A tryptophan on a helix, with a glutamine in the loop just beyond it, marks the site considered here on a DUF98 domain-containing protein from unclassified Okeania.

Target sequence: MRNILAFLTKFGSIDRDIWQLQLSKGEKVIERKIFLKGKISSRNYIYAESILALERLEENFRKELLETQTPIGKVWRQQRIETFKEIVETGKKPVGELSKYFSVPPESNLLFRSYCVLTNGKSVMMITEHFPESYFLED

The binder is a nanobody, starting as: QVQLVESGGGLVQPRGSLRLSCAASGFTSSISWTSWYRQAPGKEREMVSTIRIKDGRTNYSDSVKGRFTISRDNAKNTVYLHMNSLKPEDTAVYYCNARTRSDTPWGQGTQVTVSS

Predicted structure:
């Protein structure tokens, strides 16, 4: 089991286009930044950013998500909603400001992968997961 | 609402070229983005390229940058995918998809096969 540390949750209109999600500036979203820690090591293992296109969700689903603070994956499972993942990007970038949270040198790299999550053929969320490259170079 | 029809798929040799078309009909003024996706057997569907209809801004997945070009013909309500330097890894069914305010209609797909 992983410990989750929510870093930022922001409701509102997106201030930029997100081409991976075909999301236009001004659409309503929930943006989240989270860290997932390893159960055994207690160090930060994954940094994830997500953008949830709020207006694309079925209304009752959206209400439950907002009113109960239940993680969206759990709501999907509880309502037996099938999701499909679509890879949109992978790559590498400098760790930058996250170096202190991962306890790695600032010039280190993160590996990243972005997925869109689809329900009923609609892209509803993009998740970008980041992994310190140095954690995996020797193993 | 909006209907999409893909065409232009076929069998092509490695390093060859192909042009796919995505013709839109119906309430086409509602389309904000048109995108190409592909799905190879046994793999997840993946984004290939997208174009914002309002201003023609384009974006590409890393796997096709420099080889594929998305474009549109405003008068024909048609979006094209120009595929160059084709590789066996590009073998897939290619789908176009439109983003409208209310839905995301899909075409039926067109097969592209790059022979070994």
């Amino acid at each position: 089991m992983r410990n989750i540390l929510a870093f930022l949750t922001k409701f509102g209109s997106i201030d930029r286009d997100i081409w991976q999600l075909q999301l236009s500036k001004g659409e309503k979203v929930i943006e989240r930044k989270i860290f997932l820690k390893g159960k055994i090591s207690s160090r930060n293992y994954i940094y994830a950013e997500s953008i949830l296109a709020l207006e694309r969700l079925e209304e009752n689903f959206r209400k439950e998500l907002l009113e109960t603070q239940t993680p969206i994956g759990k709501v999907w499972r509880q309502q037996r909603i099938e999701t499909f993942k679509e890879i949109v990007e992978t790559g590498k970038k400098p760790v930058g400001e996250l170096s202190k949270y991962f306890s790695v040198p600032p010039e280190s790299n993160l590996l990243f992968r972005s997925y869109c999550v689809l329900t009923n053929g609609k892209s509803v969320m993009m998740i970008t997961e980041h992994f310190p490259e140095s954690y995996f170079l020797e193993d | 609402q909006v209907q999409l029809v893909e065409s232009g798929g076929g069998l092509v040799q490695p390093r060859g070229s192909l042009r796919l078309s995505c013709a839109a009909s119906g309430f086409t003024s509602s389309i904000s983005w048109t995108s190409w996706y592909r799905q190879a057997p046994g793999k997840e569907r993946e984004m290939v390229s997208t174009i914002r209809i309002k201003d023609g801004r384009t974006n590409y997945s890393d796997s096709v940058k420099g080889r594929f070009t998305i474009s549109r013909d405003n008068a024909k309500n048609t979006v094209y995918l120009h595929m160059n330097s084709l590789k066996p890894e590009d073998t897939a069914v290619y789908y176009c998809n439109a983003r409208t305010r209310s839905d995301t209609p899909w075409g039926q797909g067109t097969q592209v096969t790059v022979s070994s």

All structures and outcomes here are computed rather than measured, and real binding may differ. Residues are numbered sequentially along each chain, not by an antibody scheme. Every mutation is in the binder.

Problem: N59 in CDR2 rests against target W19. Is N59->P a favourable change?

Solution: No, it is predicted to be unfavourable, and N59 stays. No reliable bound arrangement emerges, perhaps because proline constrains the backbone and removes its hydrogen bond donor.

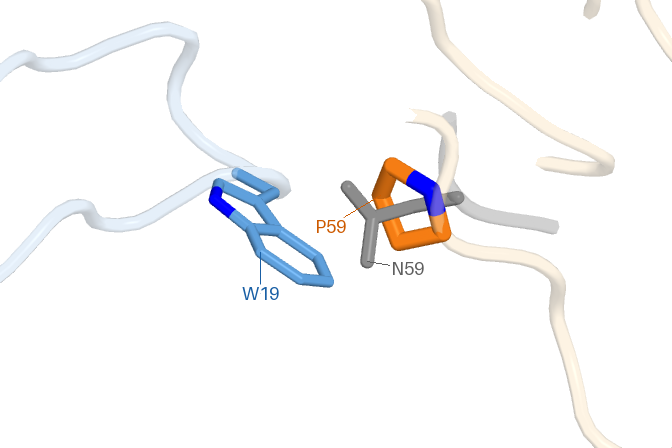
N59->P beside target W19, with the old side chain gray, the new one orange and the target blue. In every panel, a dashed line is a polar contact in that particular model; the text follows the consensus of the predictions, so the two can differ.

Problem: R99 in CDR3 lies against target Q22 and R56. What is the likely effect of R99->T?

Solution: Likely a gain in binding, and the mutation is kept. T99 still meets Q22, and binder W33 gains a hydrogen bond to the Q22 backbone. Removing a positive charge beside target R56 probably relieves repulsion.

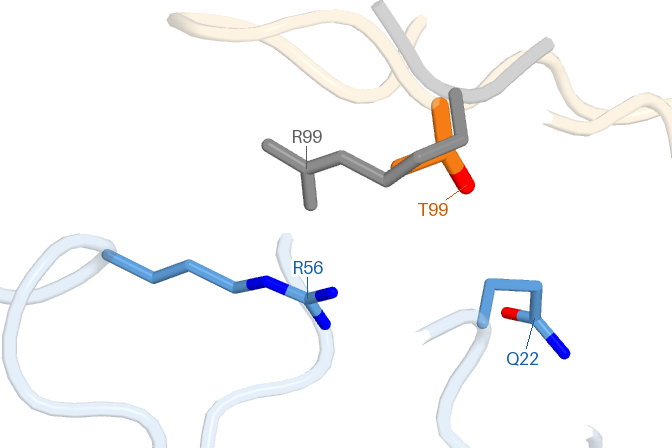
R99->T with target Q22 and R56.

Problem: R52 in CDR2 forms a salt bridge with target D17. Would the R52->K variant bind better or worse than the best design so far?

Solution: Better, by prediction, so K52 is carried forward. Lysine keeps the bridge and also packs against D17, while binder W33 reaches target L23. The closer fit may outweigh a new drawback, binder D55 sitting near the similarly charged D17.

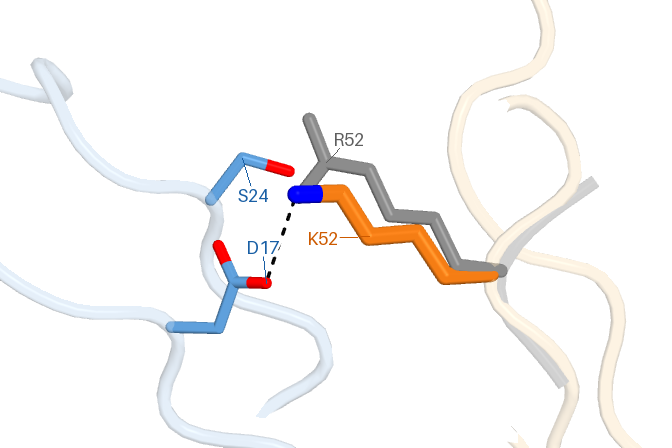
R52->K with target D17 and S24.

Problem: K54 in CDR2 has no consistent contact with the target. Does K54->D make the binder stickier?

Solution: No, it is modelled as about equally sticky and is set aside. Aspartate finds no steady partner either, which may be why reversing the charge matters little.

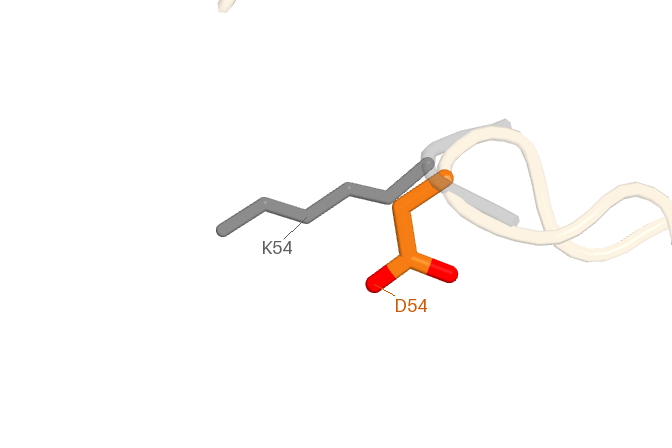
K54->D, with no target residue near enough to draw.

Problem: S102 in CDR3 also lacks a steady target contact. Is S102->G favourable?

Solution: It is predicted to be neutral, so the best design so far stands. Glycine only grazes target K122, apparently too lightly to matter.

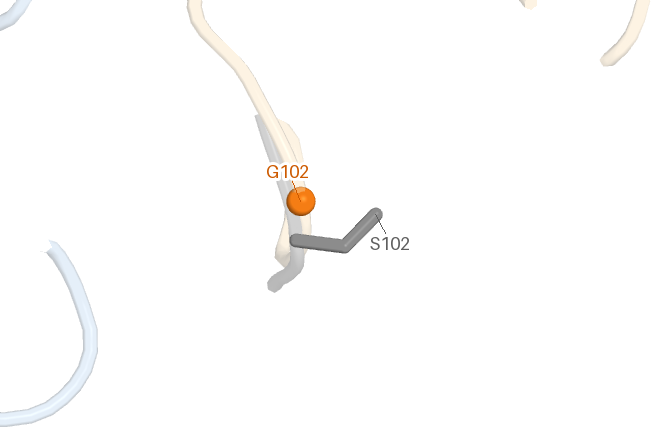
S102->G, with no target residue within drawing range.

Problem: S35 in CDR1 brushes target Q22, while binder K54 and S102 have no steady partners. What is the likely effect of combining S35->G, K54->D and S102->G?

Solution: Likely a gain in binding, and all three are kept. The mutated residues make little contact, but the binder's framework engages: E44 meets target I87, and R45 lies against target E86 and forms a backbone-to-backbone hydrogen bond with I87. Since the other two mutations are neutral singly, G35 may be letting the surfaces settle together, though a joint effect remains possible.

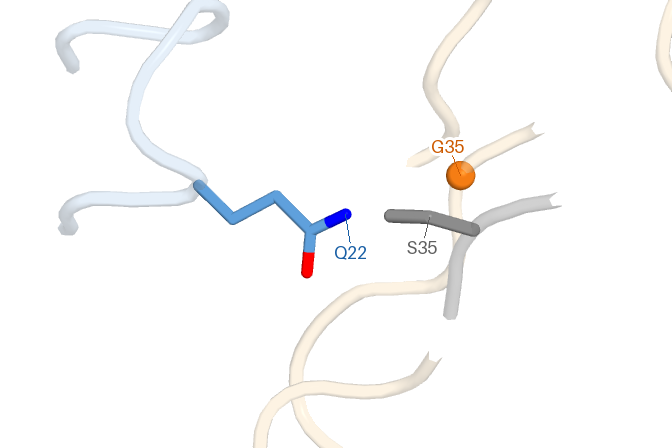
S35->G with target Q22.

Problem: In CDR2, T58 has no steady contact and N59 leans on target W19. Would a variant with T58->A and N59->G bind better or worse?

Solution: It is expected to bind better, and both mutations are carried forward. G59 only skims W19, but binder T50 now hydrogen bonds to the W19 backbone and presses on target Q22, and binder M47 reaches target V88. Smaller side chains may allow a closer approach, although neither mutation can be credited alone.

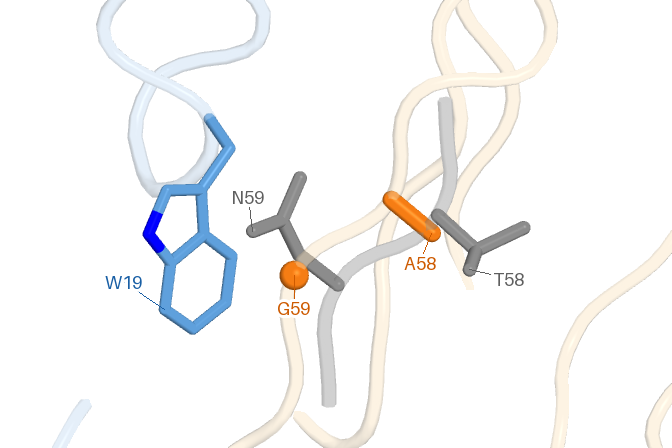
T58->A and N59->G with target W19.

Problem: Binder K52 forms a salt bridge with target D17, binder R57 grazes that aspartate, and binder T99 now hydrogen bonds to target Q22. Do K52->E, R57->E and T99->W together make the binder stickier?

Solution: No, far less sticky in the prediction, and all are dropped. The variant cannot be placed on the target with confidence. The glutamates may repel D17 and the tryptophan may crowd the Q22 loop, but their effects cannot be separated.

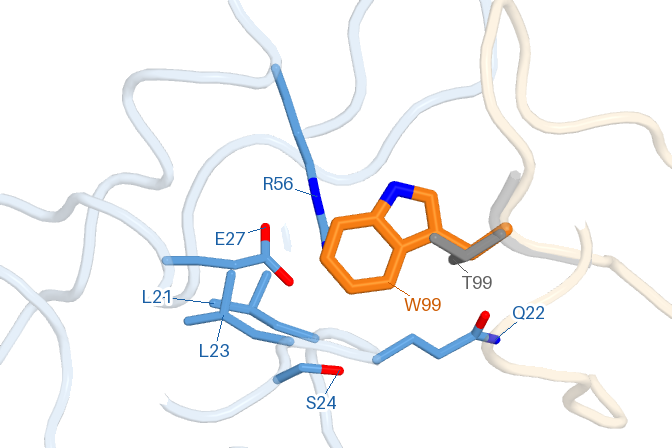
T99->W laid onto the earlier design's pose, near target Q22, L23, S24 and R56.

Problem: W33 in CDR1 touches target D17, W19, Q22 and L23, and hydrogen bonds to target S24 and the Q22 backbone. Is W33->Y favourable?

Solution: No, it is computed to be unfavourable, and W33 stays. Tyrosine lies against Q22, L23 and S24 and bonds to the L23 backbone, while binder T99 adds packing on Q22. The smaller ring gives up D17, W19 and the original hydrogen bonds, which probably costs more than it gains.

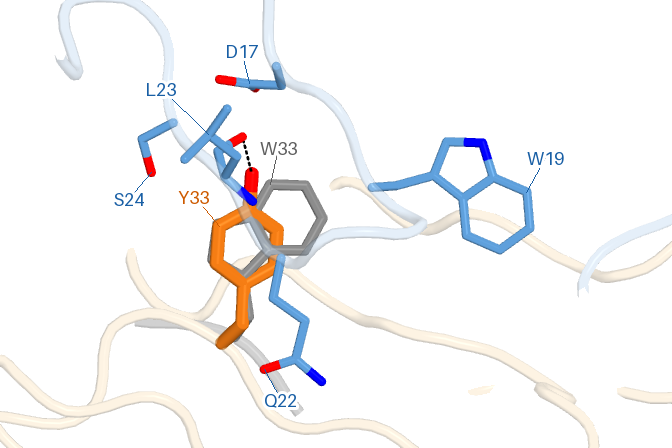
W33->Y with target D17, W19, Q22, L23 and S24.

Problem: Binder W33 spans the target patch from D17 to S24. What is the likely effect of W33->I?

Solution: Likely a large loss in binding, so it is discarded. No dependable complex is predicted. Isoleucine is hydrophobic, but presumably cannot replace a broad, flat ring that also donates a hydrogen bond.

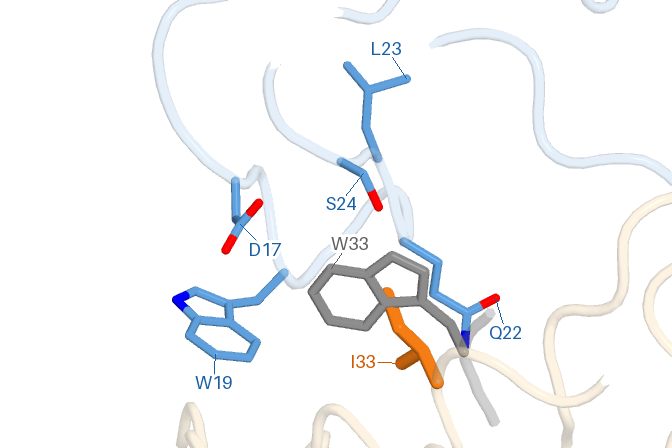
W33->I with target D17, W19, Q22, L23 and S24.

Problem: Binder G35 makes only glancing contact with target Q22. Would the G35->N variant bind better or worse?

Solution: Far worse, by prediction, so G35 remains. Asparagine presses on Q22, and binder Y37 shifts its hydrogen bond from Q22 to target S123. Binder T50 and T99 gain some packing, but the contact of binder E44 and the backbone bond of binder R45 with target I87 disappear. Added bulk here seems to lever the framework away, which fits the earlier gain with glycine present.

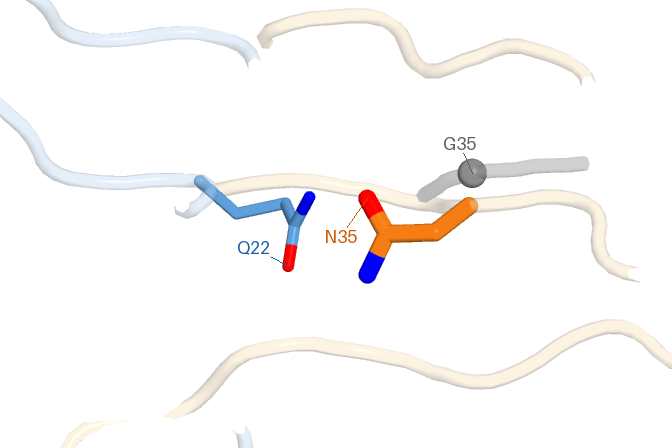
G35->N with target Q22.

Problem: In CDR3, N97 hydrogen bonds to target Q22 and D103 brushes target K122. Do N97->S and D103->G make the binder stickier?

Solution: No, it is modelled as much less sticky, and neither is kept. Neither new residue holds a contact, binder T99 loses its hydrogen bonds to Q22, and binder E44 leaves target I87. Serine may be too short to support the network around Q22, though glycine could also loosen the loop.

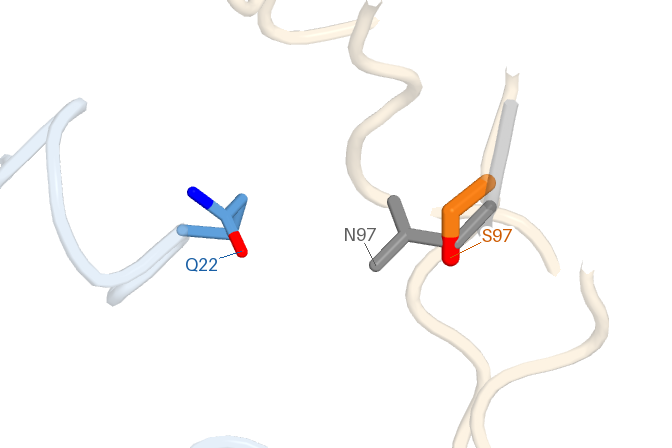
N97->S with target Q22.

Problem: Binder W33 supplies both packing and hydrogen bonds around target Q22 and S24. Is W33->N favourable?

Solution: No, it is predicted to be strongly unfavourable, and W33 is retained. The bound position becomes uncertain. Asparagine can form hydrogen bonds, but that is probably insufficient without the ring's surface.

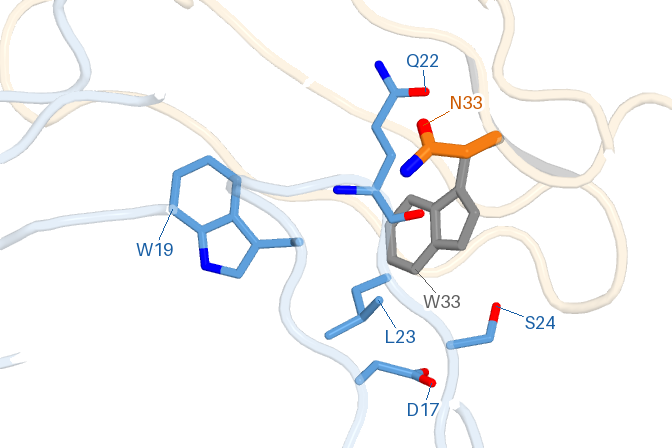
W33->N laid onto the earlier design's pose, with target D17, W19, Q22, L23 and S24.

Problem: Binder W33 and T50 both engage target W19 and Q22, and binder K52 pairs with target D17. What is the likely effect of W33->H, T50->H and K52->H together?

Solution: Likely a large loss in binding, and none is adopted. With no trustworthy arrangement to inspect, the cause stays open. A smaller ring at 33, crowding at 50 and a mostly uncharged residue at 52 could each contribute.

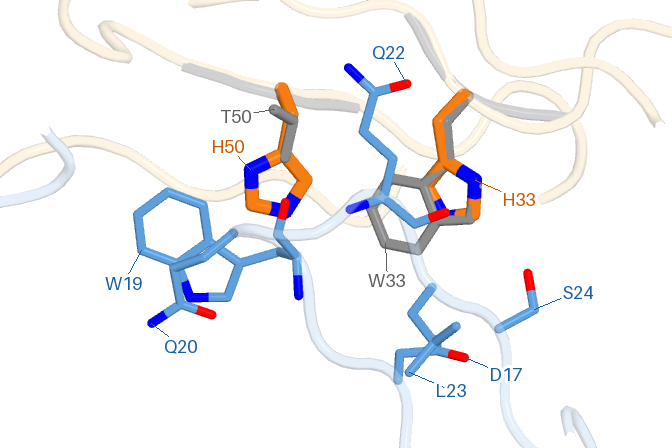
W33->H and T50->H laid onto the earlier design's pose, near target D17, W19, Q20 and Q22.

Problem: T34 in CDR1 lightly touches target Q22. Would the T34->Y variant bind better or worse?

Solution: Neither; predicted binding is about the same, and T34 stays. Tyrosine's contact with Q22 is just as faint, suggesting that its extra bulk points away from the interface.

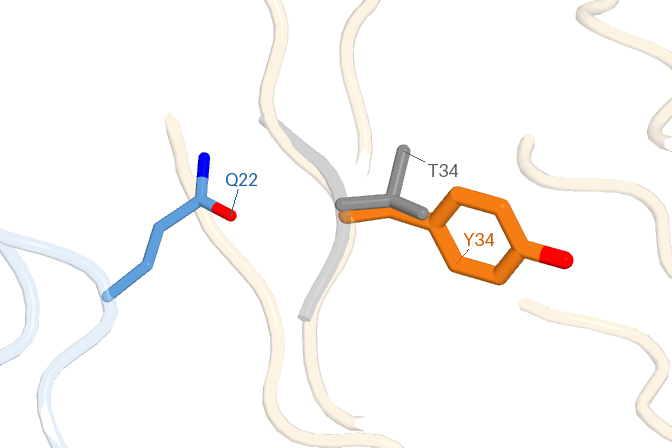
T34->Y with target Q22.

The best design overall carries S35->G, R52->K, K54->D, T58->A, N59->G, R99->T and S102->G. It is predicted to bind far better than the start, with a confidently modelled interface.

Final sequence: QVQLVESGGGLVQPRGSLRLSCAASGFTSSISWTGWYRQAPGKEREMVSTIKIDDGRAGYSDSVKGRFTISRDNAKNTVYLHMNSLKPEDTAVYYCNATTRGDTPWGQGTQVTVSS

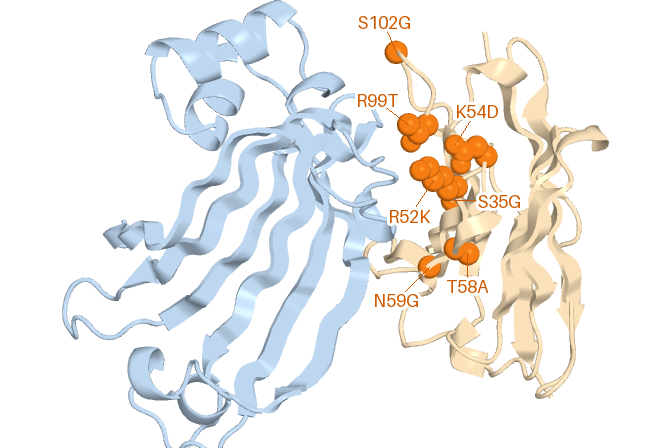
The final complex, with the target pale blue, the binder pale orange and side chains that differ from the start as orange spheres.

The predictions favour a binder that surrounds target Q22 with hydrogen bonds, here from W33, Y37, N97 and T99, and engages target W19 with W33, M47 and T50. Tryptophan outperforms every alternative tried at binder position 33. Position 52 does best with a positive lysine facing target D17, and position 99 with a small, neutral threonine. Glycines at 35 and 59 belong to the favoured combinations, probably because they leave room for a close approach. The framework contributes too, with binder residues 44 to 47 lying along the target strand from E86 to V88.

The predictions argue against shrinking W33, adding bulk at 35, or placing proline at 59 or arginine at 99. Less certainly, since these mutations come in groups, they also disfavour acidic residues facing target D17, large rings at binder positions 50 and 99, and shortening binder N97.